# Mutating an antibody Fv against Fc gamma receptor IIIa

The target, Fc gamma receptor IIIa: MWQLLLPTALLLLVSAGMRTEDLPKAVVFLEPQWYRVLEKDSVTLKCQGAYSPEDNSTQWFHNESLISSQASSYFIDAATVDDSGEYRCQTNLSTLSDPVQLEVHIVPLN

The starting Fv, numbered sequentially along each chain: VH: QITLKESGPTLVKPTQTLTLTCTVSGFSLTGNSVNWIRQPPGKALEWLGVIYSSGNPDYNAAFMSRLTITKDNSKNQVVLTMNNMDPVDTATYYCARFSSEKKVLALGYWGQGTLVTVSS VL: DIQMTQSPSSLSASVGDRVTITCKASQDILGNLAWYQQKPGKAPKLLIYDANSLDTGVPDRFSGSGYGTDFTFTISSLQPEDIATYFCQQDFSYPWTFGQGTKLEIK

In silico complex, binder last:
Amino acid sequence: MWQLLLPTALLLLVSAGMRTEDLPKAVVFLEPQWYRVLEKDSVTLKCQGAYSPEDNSTQWFHNESLISSQASSYFIDAATVDDSGEYRCQTNLSTLSDPVQLEVHIVPLN
Amino acid sequence: QITLKESGPTLVKPTQTLTLTCTVSGFSLTGNSVNWIRQPPGKALEWLGVIYSSGNPDYNAAFMSRLTITKDNSKNQVVLTMNNMDPVDTATYYCARFSSEKKVLALGYWGQGTLVTVSS
Amino acid sequence: DIQMTQSPSSLSASVGDRVTITCKASQDILGNLAWYQQKPGKAPKLLIYDANSLDTGVPDRFSGSGYGTDFTFTISSLQPEDIATYFCQQDFSYPWTFGQGTKLEIK
């Protein structure tokens, strides 16, 4: 009875003999790998984490705020200063990642 | 090994349009900007513009009315187009990339350059 | 545009001499200055970025200093292979601008 009320992720962990505190952290990394980019550069953030077969969504956070994207890659086409800050990700079978810093640099016009 | 190489015509007549291609290797245009710089014989280098990894450009205002920079990410090519060439535009043209790995805008990677002569 | 004025325009020195080249910006650029070496028929080679940081593989006889508007490039002990033209460049604001260069020759 109580197992029918468990989240799918928890049921998969119990089936594999795993506990939630045993889950690895997700990892965010940048492509390109440099944390400081120029305004108008493109940046891809990638979430490395484990997914269950029935839930392949990714949660993305920017400065602690949830972003609406659920893809494993978060694409910033032409960066602005508002894209600066801390990014974290989480997957169904991974805990919340450590933050990754992105700095968008503006070159002044003379 | 990061390389850039300029190619295109070496002689252009006044009023014609110059088209130069920068072919890159050892890095991706989807993650890196590319600059165009020229050097008239015996004179200082002049920055022409940059194309960002997004495909957006910025131009030196002195050239922007006749300058276009575009790219093809899949071909690893950046293209400079300059309209209405004049004999004063005779120069060696370079493409160059920032030293992004050092988090600076200094130009650590240059092509060999190509001399373009504008003459009747 | 920010003008970059180099001094001297040409220089002749002996092997082993200390060589100094100056670069003045027309406005404050903080530490946003690079130095390049250019040999005849070759592209510029970056030597120094951020006014005083050596690029990878550059010999330590090369150095830079300065902040704001006044910058200095030094070769502590001139070598025969240092024959070239040297340029400063500001990367503070667009458009990037370059000094006119200093042609260095060996006596």

Every structure and binding effect described here is a computational prediction, not a measurement.

## Trial 1: leucine in place of light-chain Tyr94

Tyr94 rests against target Val107 and Leu109 and forms backbone hydrogen bonds with Pro108 and Asn110. The variant's predicted binding is far weaker than that of the starting design, which remains the running best. No reliable pose emerges; the aromatic ring may help hold the two backbones together.

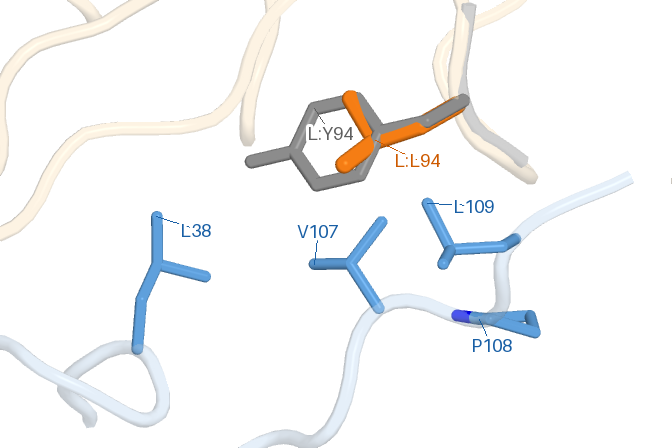
Leucine (orange) in place of light-chain Tyr94 (gray), with target Val107, Pro108 and Leu109 (blue). In every panel, a dashed line is a polar contact in that particular model; the discussion ignores those that don't recur across predictions.

## Trial 2: tyrosine in place of heavy-chain Asn32, tryptophan in place of heavy-chain Lys103

Asn32 grazes target Trp34; Lys103 lies against target Tyr35 and hydrogen-bonds through its backbone to Arg36. Predicted affinity comes out ahead of the running best, and both mutations are carried forward.

Tyr32 packs against target Trp34, while Trp103 meets target Arg36, Leu38 and His105 and bonds to the Arg36 backbone. Heavy-chain Ser33 loses its hydrogen bond to target Asp41. Added aromatic packing probably outweighs that loss, though neither mutation can be credited alone.

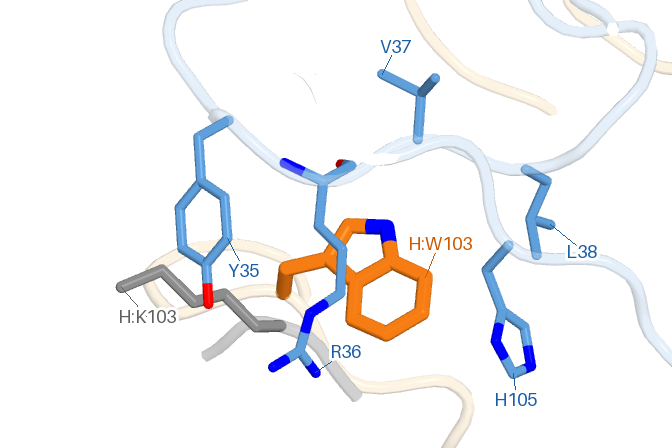
Tryptophan in place of heavy-chain Lys103, with target Tyr35, Arg36, Leu38 and His105.

## Trial 3: asparagine in place of heavy-chain Asp58, isoleucine in place of heavy-chain Leu105

Asp58 forms a salt bridge with target Lys40, and Leu105 contacts target Leu38. The pair is predicted to be strongly affinity-reducing. Neither replacement holds a steady contact; heavy-chain Tyr52 and Asn56 also lose target Leu38 and Lys40, respectively. Lost charge pairing, altered branching or both may be responsible.

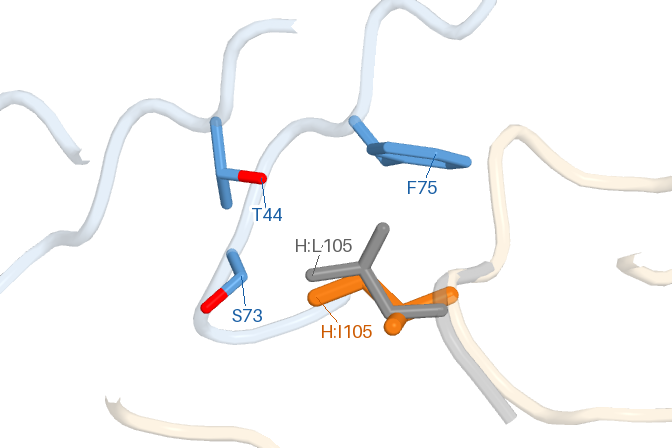
Isoleucine in place of heavy-chain Leu105, the old binder overlaid on the new pose, with target Thr44, Ser73 and Phe75.

## Trial 4: glutamate in place of heavy-chain Leu105

Leu105 makes a nonpolar contact with target Leu38. Binding after this mutation is predicted to be reduced. Glu105 gains a salt bridge to target Arg36 and a hydrogen bond to His105, but heavy-chain Trp103 and Asn56 lose target His105 and Lys40, respectively. Glutamate may compete with Trp103 for the same patch.

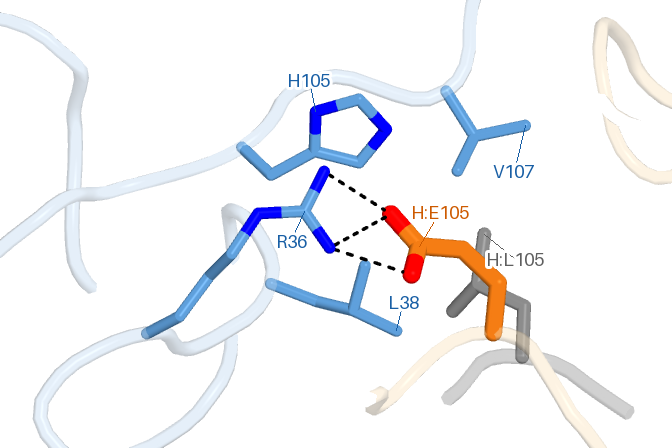
Glutamate in place of heavy-chain Leu105, with target Arg36, Leu38 and His105.

## Trial 5: asparagine in place of heavy-chain Tyr32, arginine in place of heavy-chain Ser54, tyrosine in place of light-chain Trp96

Tyr32 touches target Trp34, and Trp96 target Val107. Ser54 hydrogen-bonds to target Lys40 and Ser42 and abuts Ala78. Modelled binding is far weaker than that of the running best. With no dependable pose, the three effects cannot be separated here.

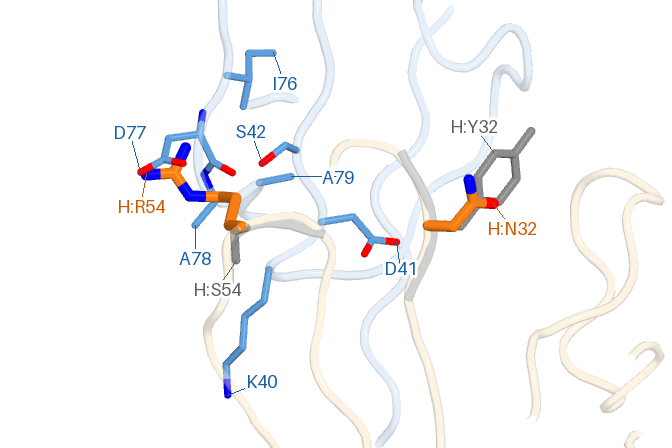
Heavy-chain Arg54 and Asn32 mutations, overlaid on the earlier pose, with target Lys40, Ser42 and Ala78.

## Trial 6: arginine in place of heavy-chain Ser54

Ser54, now changed alone, offers its hydroxyl to the backbone of target Lys40. Computed affinity comes out far behind the running best, and the complex has no settled geometry. Arginine is probably too large for the space beside target Ala78, which could suffice to explain the preceding trial.

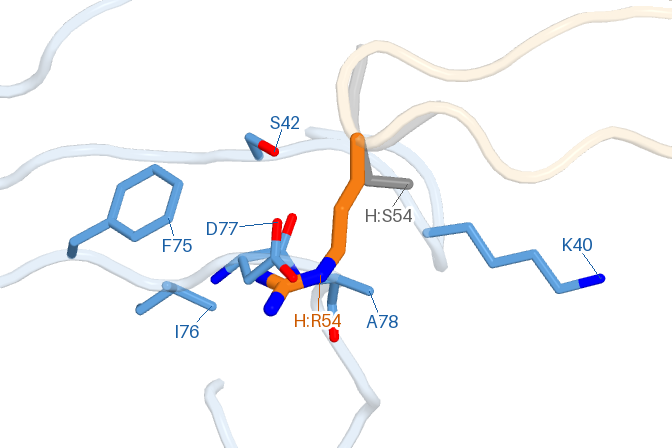
Arginine in place of heavy-chain Ser54, overlaid on the earlier pose, with target Lys40, Ser42 and Ala78.

## Trial 7: tyrosine in place of heavy-chain Glu101, tryptophan in place of heavy-chain Leu105

Glu101 brushes target Trp34, and Leu105 sits against target Leu38. The prediction marks this pair as affinity-reducing. Tyr101 finds no steady partner, while Trp105 spreads over target Arg36, Val37, Leu38 and His105, and heavy-chain Ser33 regains target Asp41. These added contacts do not explain the decline.

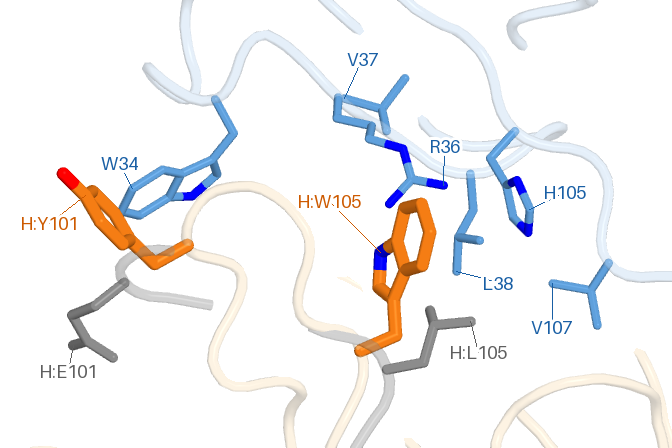
Heavy-chain Trp105 and Tyr101 mutations, with target Trp34, Arg36, Leu38 and His105.

## Trial 8: asparagine in place of heavy-chain Gly31, aspartate in place of heavy-chain Ser54

Gly31 just reaches target Pro32; Ser54 sits among target Lys40, Ser42 and Ala78. Expected binding afterward is sharply reduced, with no reliable pose. Position 54 may lack room even for aspartate, and target Asp41 and Asp77 could repel it, although Asn31 may contribute.

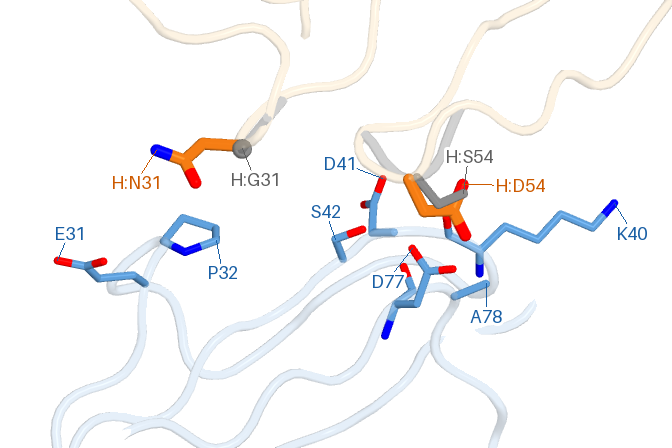
Heavy-chain Asp54 and Asn31 mutations, overlaid on the earlier pose, with target Pro32, Asp41 and Asp77.

## Trial 9: tyrosine in place of heavy-chain Ser33, isoleucine in place of light-chain Tyr94

Ser33 lightly touches target Asp41, and Tyr94 lies along target Val107 to Asn110. This variant's predicted binding is far weaker than that of the running best. No trustworthy pose results. Losing the ring at 94 is again a plausible cause, as is crowding at 33.

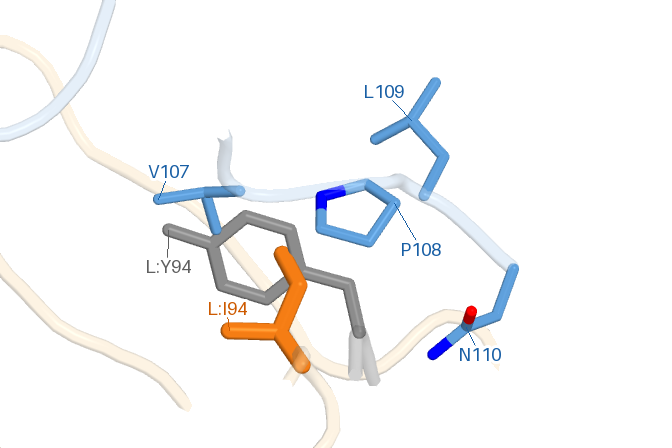
Isoleucine in place of light-chain Tyr94, with target Val107 to Asn110.

## Trial 10: glycine in place of heavy-chain Trp103, tyrosine in place of light-chain Phe92

Trp103 covers target Arg36, Leu38 and His105; Phe92 skims target Val107 and Pro108. Modelled affinity comes out behind the running best. Gly103 keeps only a glancing contact with target Arg36, while Tyr92 behaves like its predecessor, so lost contact at 103 is the likelier cause.

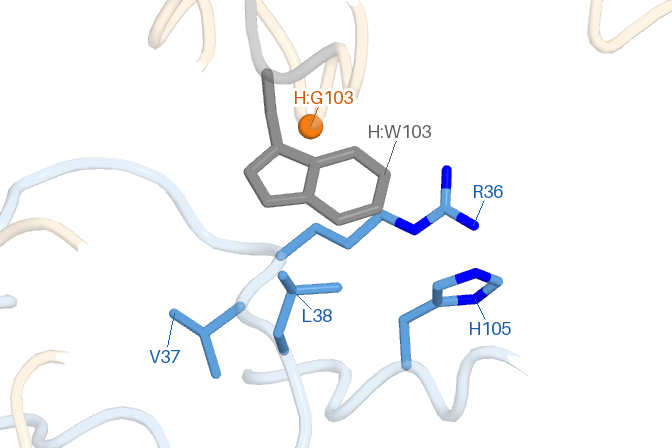
Glycine in place of heavy-chain Trp103, with target Arg36, Leu38 and His105.

## Trial 11: phenylalanine in place of light-chain Trp96

Trp96 leans on target Val107. The mutation is predicted to be affinity-enhancing and joins the running best.

Phe96 keeps that contact. Light-chain Ile2 now reaches target Asn110, and target Asp41 gains a hydrogen bond from heavy-chain Ser33 while losing one from the heavy-chain Ser53 backbone. The smaller ring may let the surrounding interface settle while preserving hydrophobic packing.

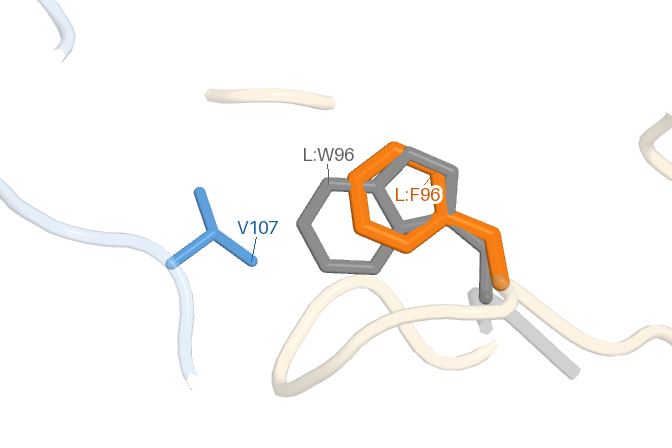
Phenylalanine in place of light-chain Trp96, with target Val107.

## Trial 12: tyrosine in place of heavy-chain Ser53

Ser53 hydrogen-bonds to target Asp41 and the Ser42 backbone. Computed binding after the change is greatly reduced, and the pose is uncertain. Tyrosine retains a hydroxyl, but its ring probably carries that group too far out for these bonds.

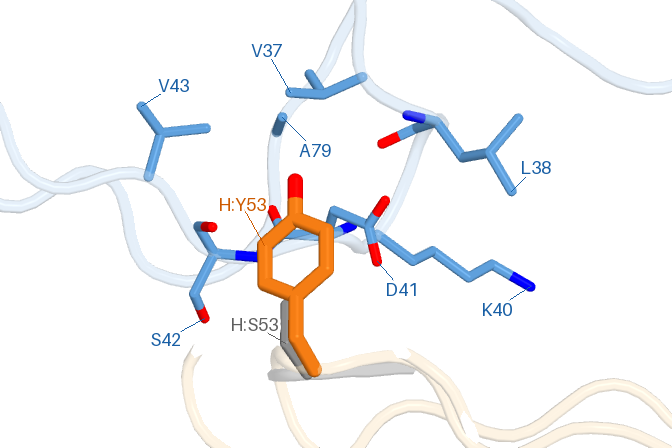
Tyrosine in place of heavy-chain Ser53, overlaid on the earlier pose, with target Asp41 and Ser42.

## Trial 13: asparagine in place of heavy-chain Trp103, glutamate in place of heavy-chain Leu105, aspartate in place of light-chain Asn32

Trp103 by now packs only against target Arg36, Leu105 meets target Leu38, and light-chain Asn32 has no steady target partner. Predicted binding is stronger than that of the running best, and all three mutations are kept.

Asn103 contacts target Tyr35 and Arg36, bonding to the latter through its backbone. Glu105 forms a salt bridge with target Arg36 and packs against Leu38 and Val107, while light-chain Asp32 stays unengaged. Heavy-chain Ser53 recovers its backbone bond to target Asp41, and heavy-chain Ser100 meets target Trp34. Glutamate alone fares worse beside Trp103, so a smaller neighbour may let its salt bridge pay off, though no mutation is isolated here.

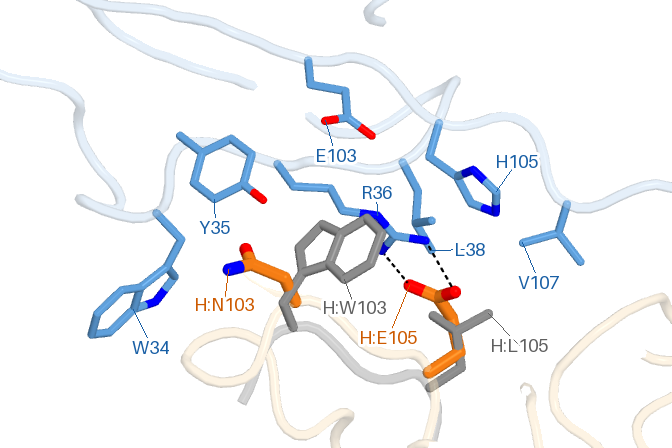
Heavy-chain Asn103 and Glu105 mutations, with target Tyr35, Arg36, Leu38 and Val107.

## Trial 14: glutamine in place of heavy-chain Ser53, glutamate in place of heavy-chain Asn103

Ser53 bonds to target Asp41 and Ser42; Asn103 engages target Tyr35 and Arg36. Expected affinity comes out far behind the running best, without a dependable pose. Glutamine may be too long for position 53, and Glu103 could repel heavy-chain Glu105.

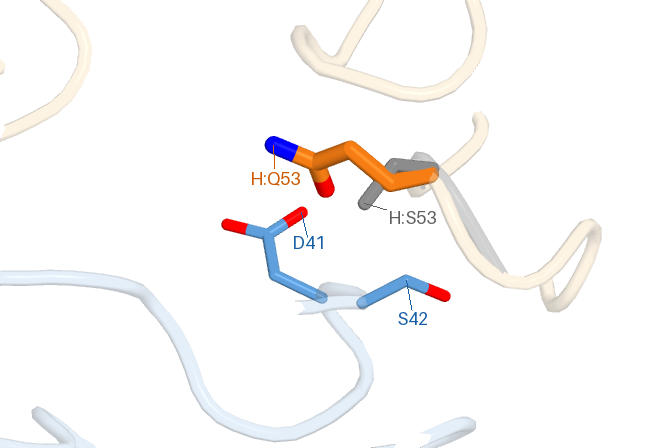
Glutamine in place of heavy-chain Ser53, overlaid on the earlier pose, with target Asp41 and Ser42.

## Trial 15: glutamine in place of heavy-chain Thr30, asparagine in place of heavy-chain Tyr52

Thr30 grazes target Ser42, while Tyr52 spans target Leu38, Lys40 and Asp41. The pair is computed to be strongly affinity-reducing. The Fv docks differently: Gln30 hydrogen-bonds to target Lys40, and Asn52 only skims target Lys40 to Ser42. The tyrosine ring probably helps anchor the original orientation.

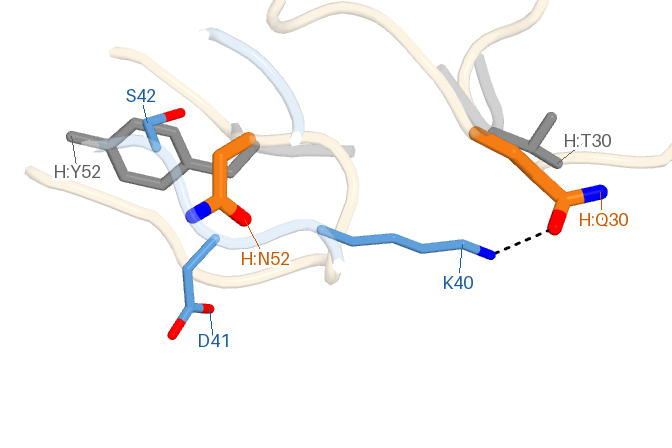
Heavy-chain Asn52 and Gln30 mutations, the old binder overlaid on the new pose, with target Lys40 to Ser42.

## Trial 16: aspartate in place of heavy-chain Glu101, glutamine in place of heavy-chain Asn103, tryptophan in place of heavy-chain Glu105

Glu101 touches target Trp34; Asn103, target Tyr35 and Arg36; and Glu105, target Arg36, Leu38 and Val107. Predicted binding afterward is about unchanged, and the running best stands.

Asp101 keeps target Trp34. Gln103 also reaches it and adds hydrogen bonds to the target backbone at Tyr35 and Arg36. Trp105 covers target Arg36 to Leu38 and His105. These gains may offset the lost salt bridge.

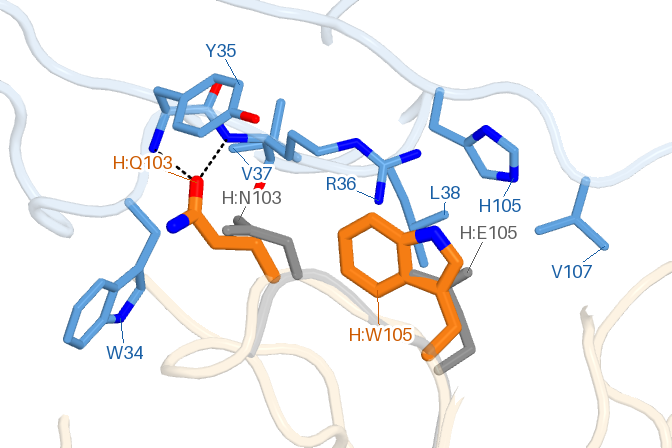
Heavy-chain Gln103 and Trp105 mutations, with target Trp34 to Leu38 and His105.

## Trial 17: proline in place of heavy-chain Glu105, tyrosine in place of light-chain Phe92, valine in place of light-chain Tyr94

Glu105 pairs with target Arg36, Phe92 brushes target Val107 and Pro108, and Tyr94 follows target Val107 to Asn110. Modelled binding is far weaker than that of the running best, with no reliable pose. Losing the salt bridge, the ring at 94 or both could account for this.

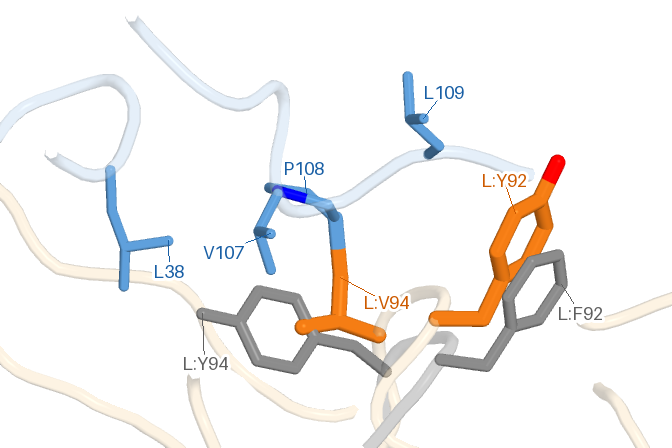
Light-chain Val94 and Tyr92 mutations, with target Val107, Pro108 and Leu109.

## Trial 18: tyrosine in place of heavy-chain Thr30, methionine in place of heavy-chain Ser53, arginine in place of light-chain Ser93

Thr30 just reaches target Ser42, Ser53 bonds to target Asp41 and Ser42, and Ser93 abuts target Pro108. Predicted affinity comes out far behind the running best, and the pose is unresolved. All three mutations add bulk; crowding at 53 would fit the earlier replacements there.

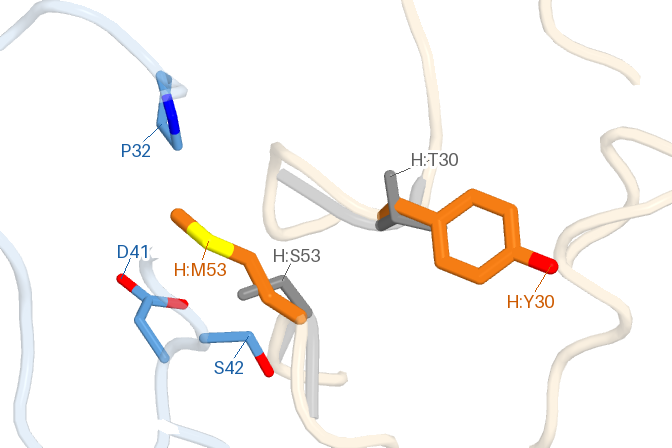
Heavy-chain Met53 and Tyr30 mutations, overlaid on the earlier pose, with target Pro32, Asp41 and Ser42.

## The resulting design

The overall best comes from trial 13 and is predicted to bind far more strongly than the start. It carries heavy-chain Tyr32, Asn103 and Glu105, and light-chain Asp32 and Phe96.

Its sequence: VH: QITLKESGPTLVKPTQTLTLTCTVSGFSLTGYSVNWIRQPPGKALEWLGVIYSSGNPDYNAAFMSRLTITKDNSKNQVVLTMNNMDPVDTATYYCARFSSEKNVEALGYWGQGTLVTVSS VL: DIQMTQSPSSLSASVGDRVTITCKASQDILGDLAWYQQKPGKAPKLLIYDANSLDTGVPDRFSGSGYGTDFTFTISSLQPEDIATYFCQQDFSYPFTFGQGTKLEIK

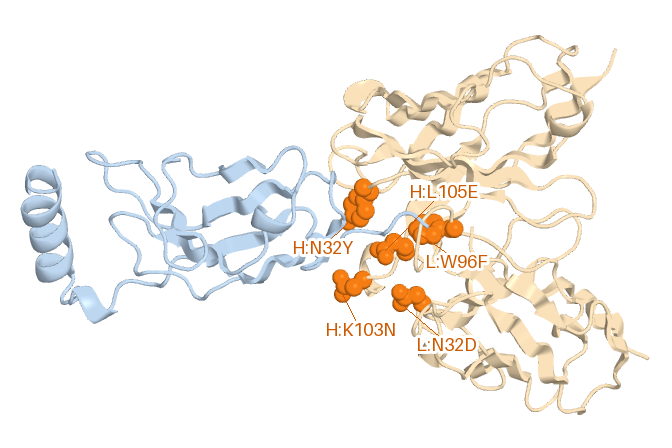
The final complex, with the target pale blue, the binder pale orange and the changed side chains as orange spheres.

## What this target wants

Around target Lys40 to Ser42, the predictions favor small hydrogen-bonding serines at heavy-chain 53 and 54, flanked by aromatic Tyr52 and acidic Asp58. Along target Val107 to Asn110, they favor light-chain Tyr94, with phenylalanine preferred over tryptophan at 96. Heavy-chain Tyr32 appears to suit target Pro32 and Trp34.

Near target Arg36, heavy-chain 103 and 105 seem best chosen together: asparagine with glutamate, or, comparably, glutamine with tryptophan alongside heavy-chain Asp101.

The predictions disfavor enlarging heavy-chain Ser53 or Ser54, making light-chain 94 aliphatic, and stripping heavy-chain 52 of its ring, 58 of its charge or 103 of its side chain, although much of this evidence comes from combined mutations.